# A nanobody against a MarR family regulator

The target was a DNA-binding transcriptional regulator of the MarR family from Pseudorhizobium flavum. Its site was largely helical, with hydrophobic side chains lying among small and polar residues.

Target sequence: MPDDVRISGPVMLVLSALGATRNGICGNEILLTTGLDSGSLDPVLTQLERDGWVESDWEDIDPSELERPKRRLYALSDLGRSKTEQLLANLFQFAG

Starting nanobody sequence: QVQLVESGGGLVQAGGSLRLSCAASGFTSPIVLTWWYRQAPGKEREWVAAILVPNGESWYADSVKGRFTISRDNAKNTVYLQMNSLKPEDTAVYYCNVFTMSRSRGLEIYWGQGTQVTVSA

Modelled complex:
């Protein structure tokens, strides 16, 4: 394994989906957006959270009229955003 | 005056082919990733394919794997989605979107307007 998270198709799709939002998105939205199944998504999210690239938190919604469970939202951490941007910038440096 | 323009949609019979284009213009930041998704009436959006523009690495949803091919022409700032062996279930509005690297915020996303694909039995 390389010294950092190795870029693979599933990892890049998850990072891109999370990077595309300003607010967190729930796991089902990630599945829909990426096309991954839950078996492919869960290991990616687990590893990214372990490495500190992804953070998650519960929905901040007004409970006074809501009768459904809050959903867990995922987002890139500051570290994850920085690392993702670095990886993408390196593609341009290599290509040019 | 950034623009993404999808084209190439239309009406086709099952088993037929279409090639969609996603042409980018007016971008001041480099495009790093292009993503197609589709949305049929009453359904949630569905990711279809993605390509890393600088090196051409690509990925596909299981529902289209083996039938669709994503490709790029960096000289024209255009990404293509070749759709073969089309089925009525492929009927949807197809959207392209791109990631750019912006100096101030890193990743930014831009969305296309969509192009209709209709596959008749």
């Amino acid at each position: 394994m390389p010294d950092d998270v190795r870029i693979s198709g599933p990892v890049m799709l998850v990072l891109s989906a999370l990077g595309a939002t300003r607010n967190g998105i729930c796991g089902n939205e990630i599945l829909l957006t990426t096309g991954l199944d839950s078996g492919s998504l869960d290991p990616v999210l687990t590893q990214l959270e372990r490495d500190g690239w992804v953070e998650s938190d519960w929905e901040d919604i007004d409970p006074s009229e809501l009768e459904r469970p809050k959903r867990r939202l995922y987002a890139l951490s500051d570290l994850g955003r920085s690392k993702t941007e670095q990886l993408l910038a390196n593609l341009f440096q290599f290509a040019g | 005056q950034v623009q993404l323009v999808e084209s190439g949609g239309g009406l086709v019979q099952a088993g037929g082919s279409l090639r969609l284009s996603c042409a980018a213009s007016g971008f001041t930041s480099p495009i790093v990733l292009t993503w197609w998704y589709r949305q049929a009436p009453g359904k949630e959006r569905e990711w279809v394919a993605a390509i890393l523009v600088p090196n051409g690495e690509s990925w596909y949803a299981d529902s289209v794997k083996g039938r669709f091919t994503i490709s790029r022409d960096n000289a024209k700032n255009t990404v293509y989605l070749q759709m073969n062996s089309l089925k009525p279930e492929d009927t949807a509005v197809y959207y392209c979107n791109v990631f750019t690297m912006s100096r101030s915020r890193g990743l930014e996303i831009y969305w296309g307007q969509g192009t209709q694909v209709t596959v008749s039995a």

All structures and binding effects described here were inferred by computation, not observed. Each design was made from the best binder so far, called the parent.

## The surface facing target L13

The first design changed W to N at position 35, in CDR1, where the tryptophan grazed target L13, A20 and T33. Taken on its own, the mutation was predicted to disfavor binding. No reliable pose emerged, and the large ring may have supported the binding surface.

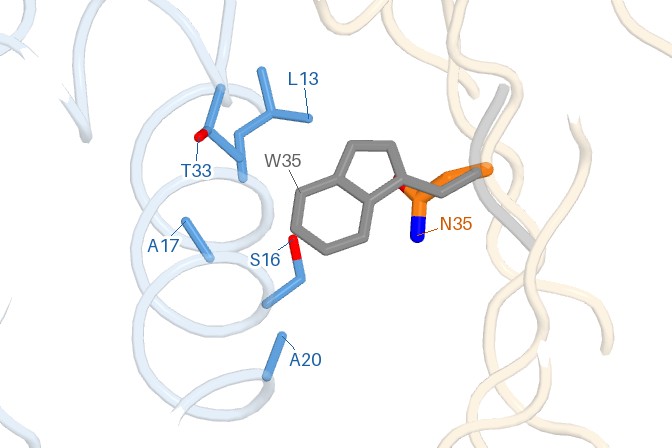
W to N at position 35, with the old side chain gray, the new one orange, and target residues including L13, A20 and T33 blue. These views use one predicted model apiece and draw its polar contacts as dashes; only those that persist from model to model count as bonds in the text.

The same lightly contacting ring was next replaced by W to Q at position 35. This variant was expected to bind less tightly than the parent. It too lacked a dependable pose, suggesting that neither amide could replace the aromatic bulk.

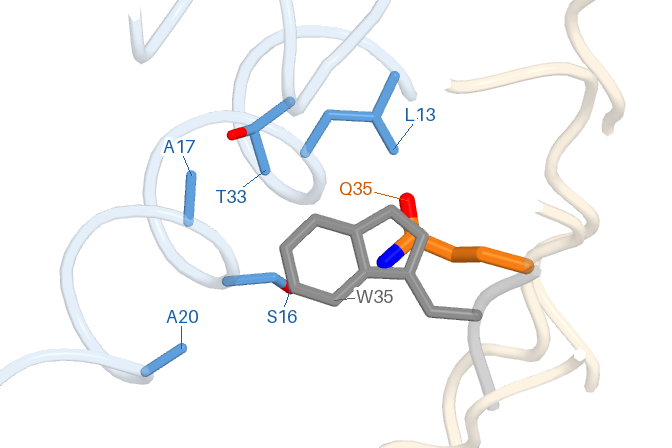
W to Q at position 35, with target L13, A20 and T33.

In CDR2, A to S at position 50 altered a residue that brushed target L13. Owing to this mutation, the modelled complex weakened. Its geometry was uncertain, but a hydroxyl may have been unwelcome beside leucine.

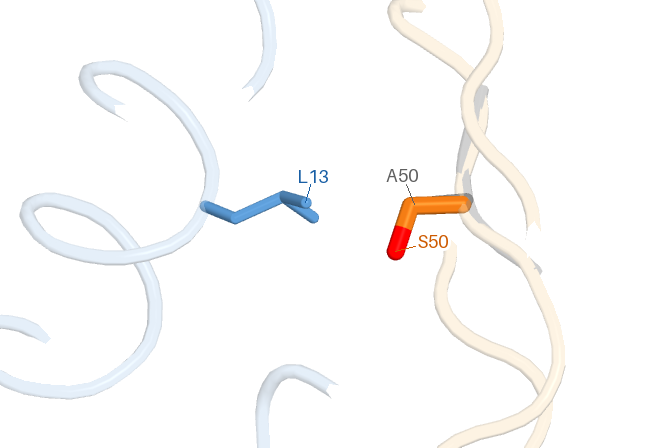
A to S at position 50, laid onto the parent's pose beside target L13.

## CDR3 and the helical face

The mutation E to D at position 108 shortened a side chain with no persistent target contact. So edited, the binder was predicted to bind much more strongly, and it became the parent. The aspartate grazed target A20, and binder W47 gained a backbone-to-backbone hydrogen bond with target G35. The local contact hardly explained so large a gain.

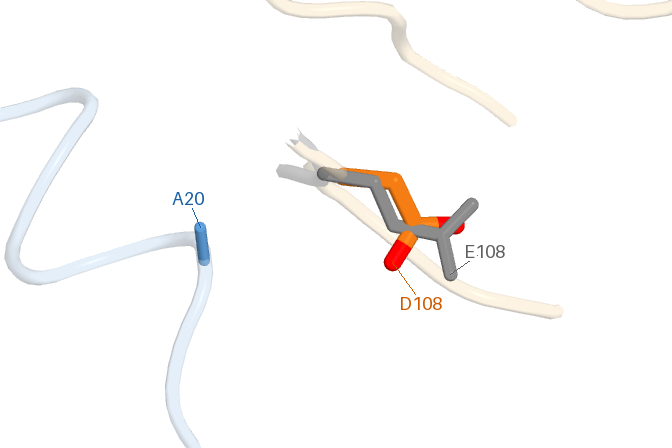
E to D at position 108 near target A20, with the old binder laid onto the new pose.

Next came L to F at position 107, where leucine lay against target S16, G19, A20 and L88. Engineered into the parent, the mutation tightened computed binding and was kept. The ring met target G19, T84, E85 and L88, plausibly bridging the two helices better, while binder W35 gained packing against target T33.

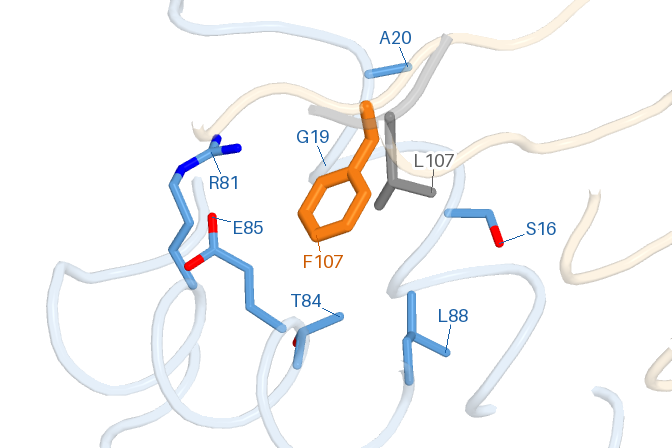
L to F at position 107, with target G19, T84, E85 and L88.

## The loops around target L88 and F92

In CDR1, P to R at position 30 replaced a proline resting on target F92. The design came out ahead of the parent in prediction and was carried forward. Arginine kept that contact, and binder N97 gained a hydrogen bond to the backbone of target T33. Removing proline may have let the loop settle.

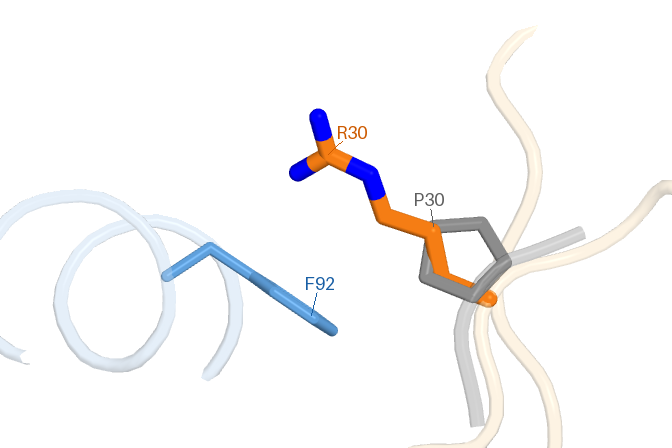
P to R at position 30, with target F92.

One design combined R to F at position 30, V to Y at 32, P to V at 54 and F to D at 99. The first three original residues touched target F92, with the valine also on L88 and the proline on L91; the phenylalanine met target S16 and L88. Together, the mutations were predicted to disfavor binding strongly. No credible pose remained. Crowding or a charge beside target L88 could have contributed, but neither was isolated.

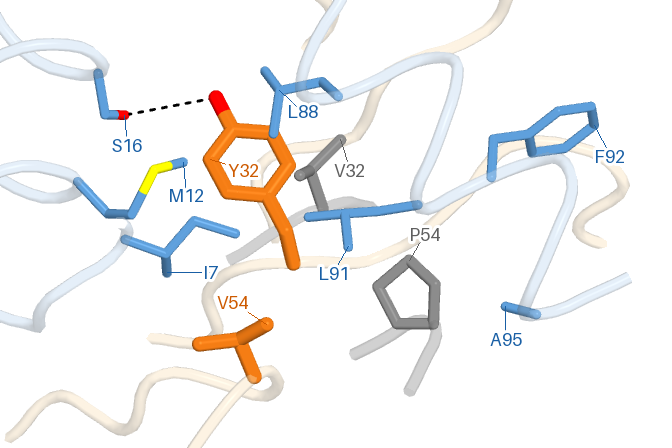
V to Y at position 32 and P to V at position 54, with target L88, L91 and F92.

Another joined V to A at position 32, G to F at 106, F to L at 107 and I to L at 109. On the target, the valine had touched L88 and F92, the glycine nothing consistently, the phenylalanine G19, T84, E85 and L88, and the isoleucine S16 and A20. The variant was expected to bind more tightly than the parent and replaced it.

Binder A32 kept both partners and F106 found none, while binder L107 and L109 retained only target G19 and A20, respectively. Binder N55, M101 and R105 gained target L91, F92 and E85, in that order, although W35 and N97 lost their contacts with target T33. The benefit may have come from redistributed packing, with no single mutation demonstrably responsible.

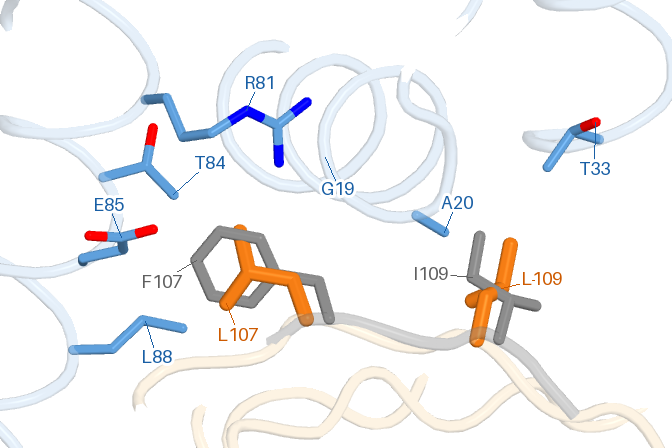
F to L at position 107 and I to L at position 109, with target G19, A20 and L88.

The following design carried A to V at position 32, F to L at 99, F to G at 106 and D to S at 108. The alanine had met target L88 and F92, and binder F99 target S16 and L88; binder F106 had no steady partner, and the aspartate skimmed target A20. With these mutations, the modelled complex weakened greatly.

Valine kept both contacts, leucine held only target S16, glycine grazed target E85 and serine had no lasting contact. Binder W35 lost target T34, and binder N55 lost target L91. Removing the ring at position 99 was one possible cause.

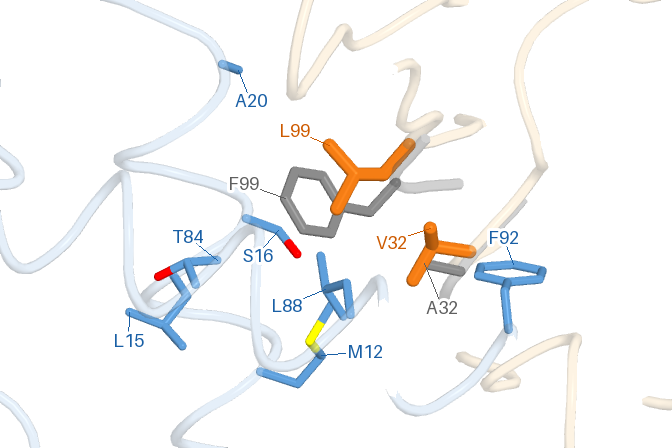
F to L at position 99 and A to V at position 32, with target S16, L88 and F92.

## Across the three binding loops

R to M at position 30 was combined with A to W at 32, W to S at 59 and L to Y at 107. The old residues' target partners were, respectively, F92; L88 and F92; I7, S8, G9 and M12; and G19. Thus edited, the binder was predicted to bind far less strongly. Position 30 lost its hydrogen bond to the backbone of target F92, and serine 59 made only a hydrogen bond to that of target G9. Positions 32 and 107 kept their partners. Lost tryptophan packing was a plausible but unisolated cause.

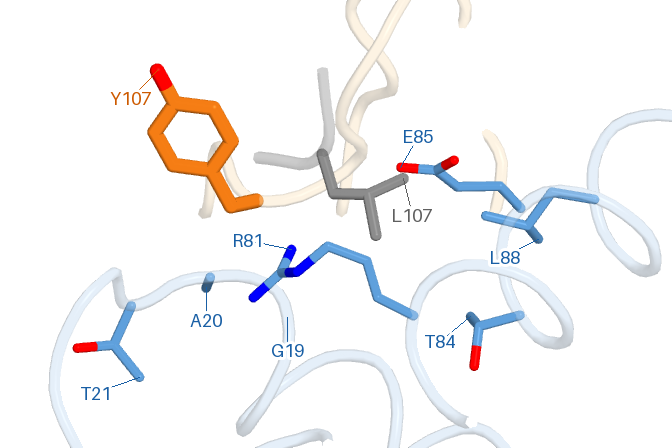
L to Y at position 107, with target G19, T84 and L88.

A single mutation, W to Y at position 59, changed the ring covering target I7, S8, G9 and M12. Introduced into the parent, it sharply loosened computed binding. Tyrosine reached only target S8 and G9, and binder F99 exchanged target L88 for A17 and A20. The broader indole seemed necessary to span this patch.

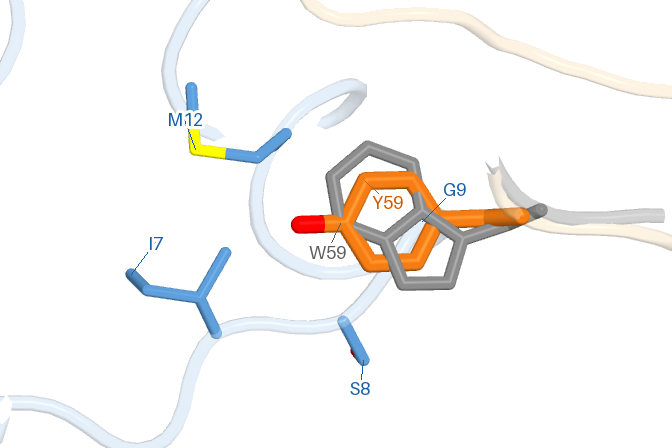
W to Y at position 59, with target I7, S8, G9 and M12.

In CDR3, R to K at position 105 altered a residue lying against target E85. The prediction placed this design about level with the parent, which was retained. Lysine made the same contact, suggesting that either long, positive side chain suited the glutamate.

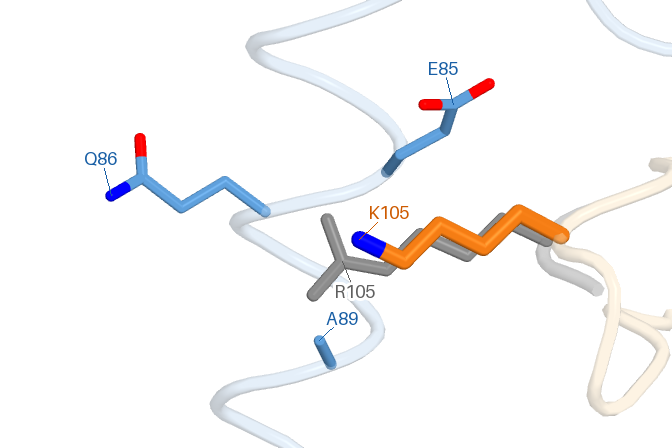
R to K at position 105, with target E85, Q86 and A89.

L to G at position 109 removed the side chain covering target A20. By itself, the mutation was computed to disfavor binding heavily. Glycine made no steady contact, and although binder F106 gained packing, binder W35 lost target S16 and a hydrogen bond to target T34. Leucine probably anchored a loop that glycine left too flexible.

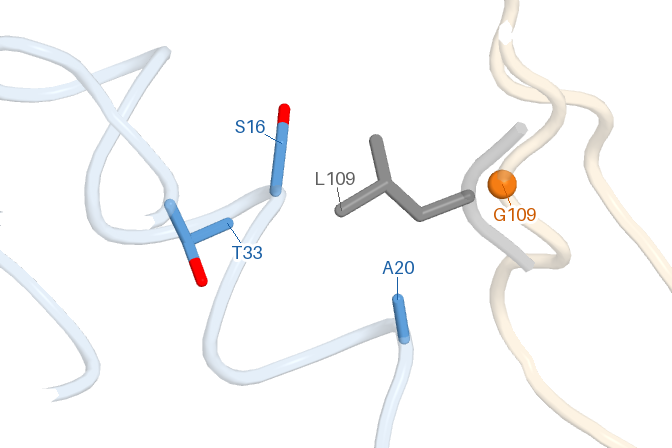
L to G at position 109, with target S16, A20 and T33.

In CDR2, P to Q at position 54 replaced a ring seated on target L91 and F92. The variant was expected to bind much less tightly than the parent. Glutamine touched target L91 and A95, and binder W35, F99 and L109 each lost a contact. Compact, nonpolar proline presumably fitted this hydrophobic patch better.

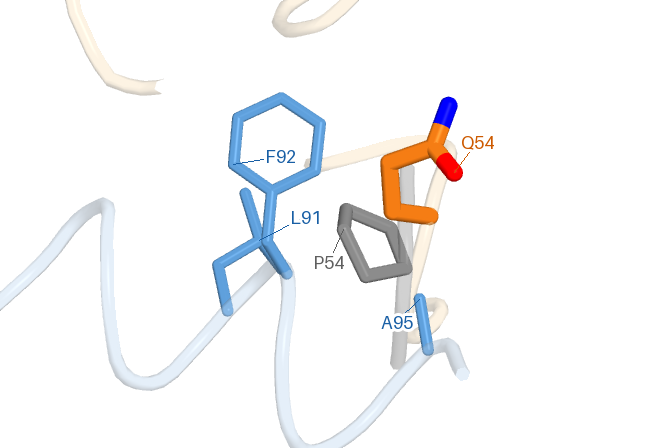
P to Q at position 54, with target L91, F92 and A95.

## Contacts from target A20 to F92

D to S at position 108 was then made alone, at a residue just reaching target A20. The modelled complex stayed about as stable as before, and the parent was kept. Serine also grazed that alanine, while binder N97 gained a hydrogen bond to the backbone of target T33. Negative charge thus seemed dispensable, and the earlier gain here may have reflected removal of the longer glutamate.

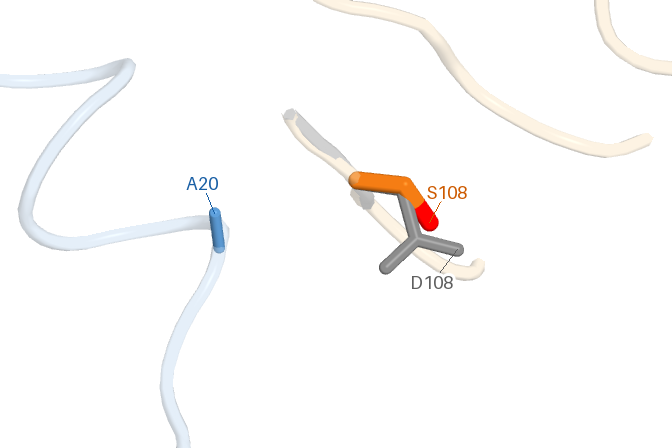
D to S at position 108, with target A20.

A to E at position 32 changed the residue nestled against target L88 and F92. With this mutation, the binder was predicted to bind much less strongly. It could not be placed reliably, probably because a carboxylate was costly to bury against hydrophobic side chains.

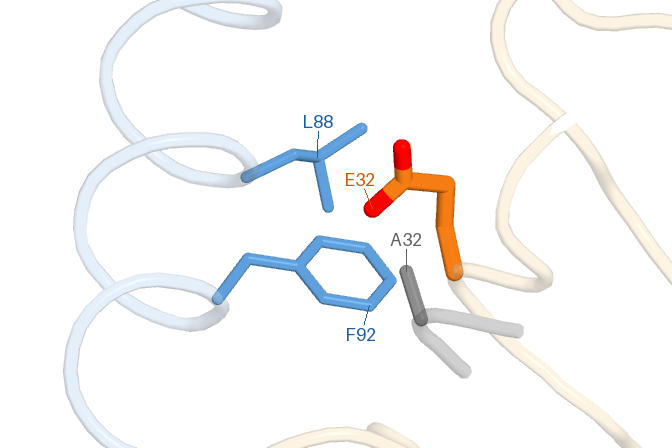
A to E at position 32, with target L88 and F92.

L to I at position 52 accompanied F to L at 99, L to T at 107 and L to V at 109. Their former target partners were, respectively, M12 and L91; S16 and L88; G19; and A20. Built into the parent, the mutations greatly loosened predicted binding. The pose shifted: isoleucine kept its partners, leucine lost target L88, threonine only brushed target A20, and valine skimmed target A20 and T33. Smaller CDR3 side chains may have underfilled the interface, though their effects were not separated.

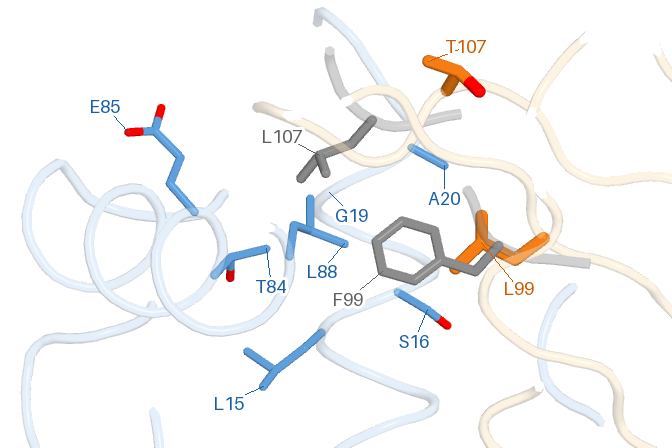
F to L at position 99 and L to T at position 107, with target S16, G19, A20 and L88.

R to Q at position 30 replaced an arginine that lay against target F92 and hydrogen-bonded to its backbone. The design was expected to come out roughly level with the parent and was not adopted. Glutamine kept the packing without the bond, suggesting that neither bond nor charge was essential.

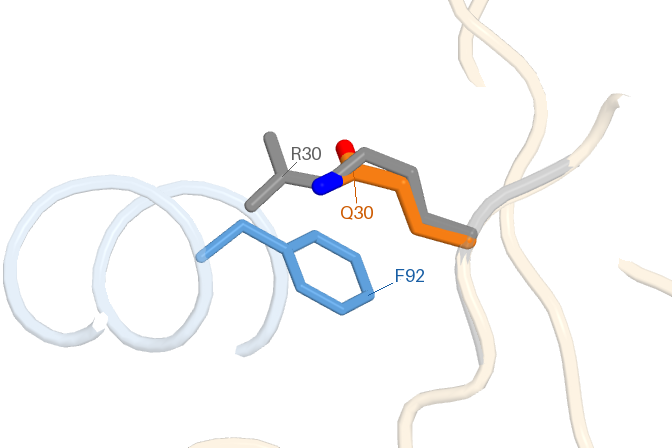
R to Q at position 30, with target F92.

## The whole interface

The best design carried P to R at position 30, V to A at 32, G to F at 106, E to D at 108 and I to L at 109, with position 107 back at leucine. Its interface was confidently modelled, and its predicted binding far exceeded that of the starting nanobody.

Final sequence: QVQLVESGGGLVQAGGSLRLSCAASGFTSRIALTWWYRQAPGKEREWVAAILVPNGESWYADSVKGRFTISRDNAKNTVYLQMNSLKPEDTAVYYCNVFTMSRSRFLDLYWGQGTQVTVSA

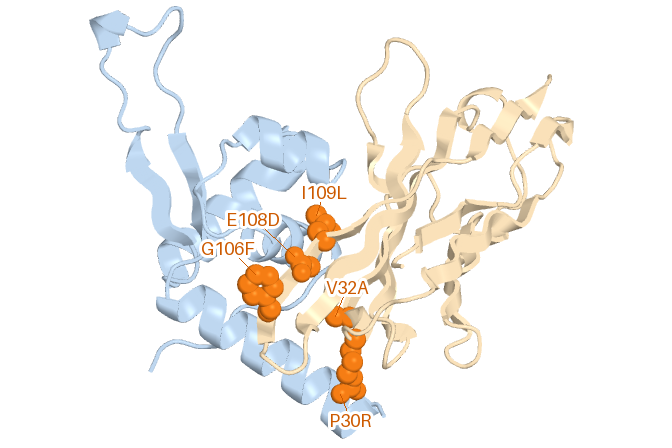
The final complex, with the target pale blue, the binder pale orange and side chains differing from the start as orange spheres.

The predictions favored a largely hydrophobic binding surface. It had tryptophan at position 35 near target L13 and at 59 over target I7 to M12, and probably phenylalanine at 99 between target S16 and L88. Around target F92, they favored a small nonpolar residue at 32 and proline at 54, while leucine at 109 covered target A20. Binder W47 and M101 made broad contacts but were never varied.

The periphery was more permissive, accepting arginine or glutamine at binder position 30, arginine or lysine at 105, and aspartate or serine at 108. The predictions argued against shrinking the tryptophans at 35 and 59, stripping the side chain from 109, and placing polar or charged groups at 32, 50 or 54.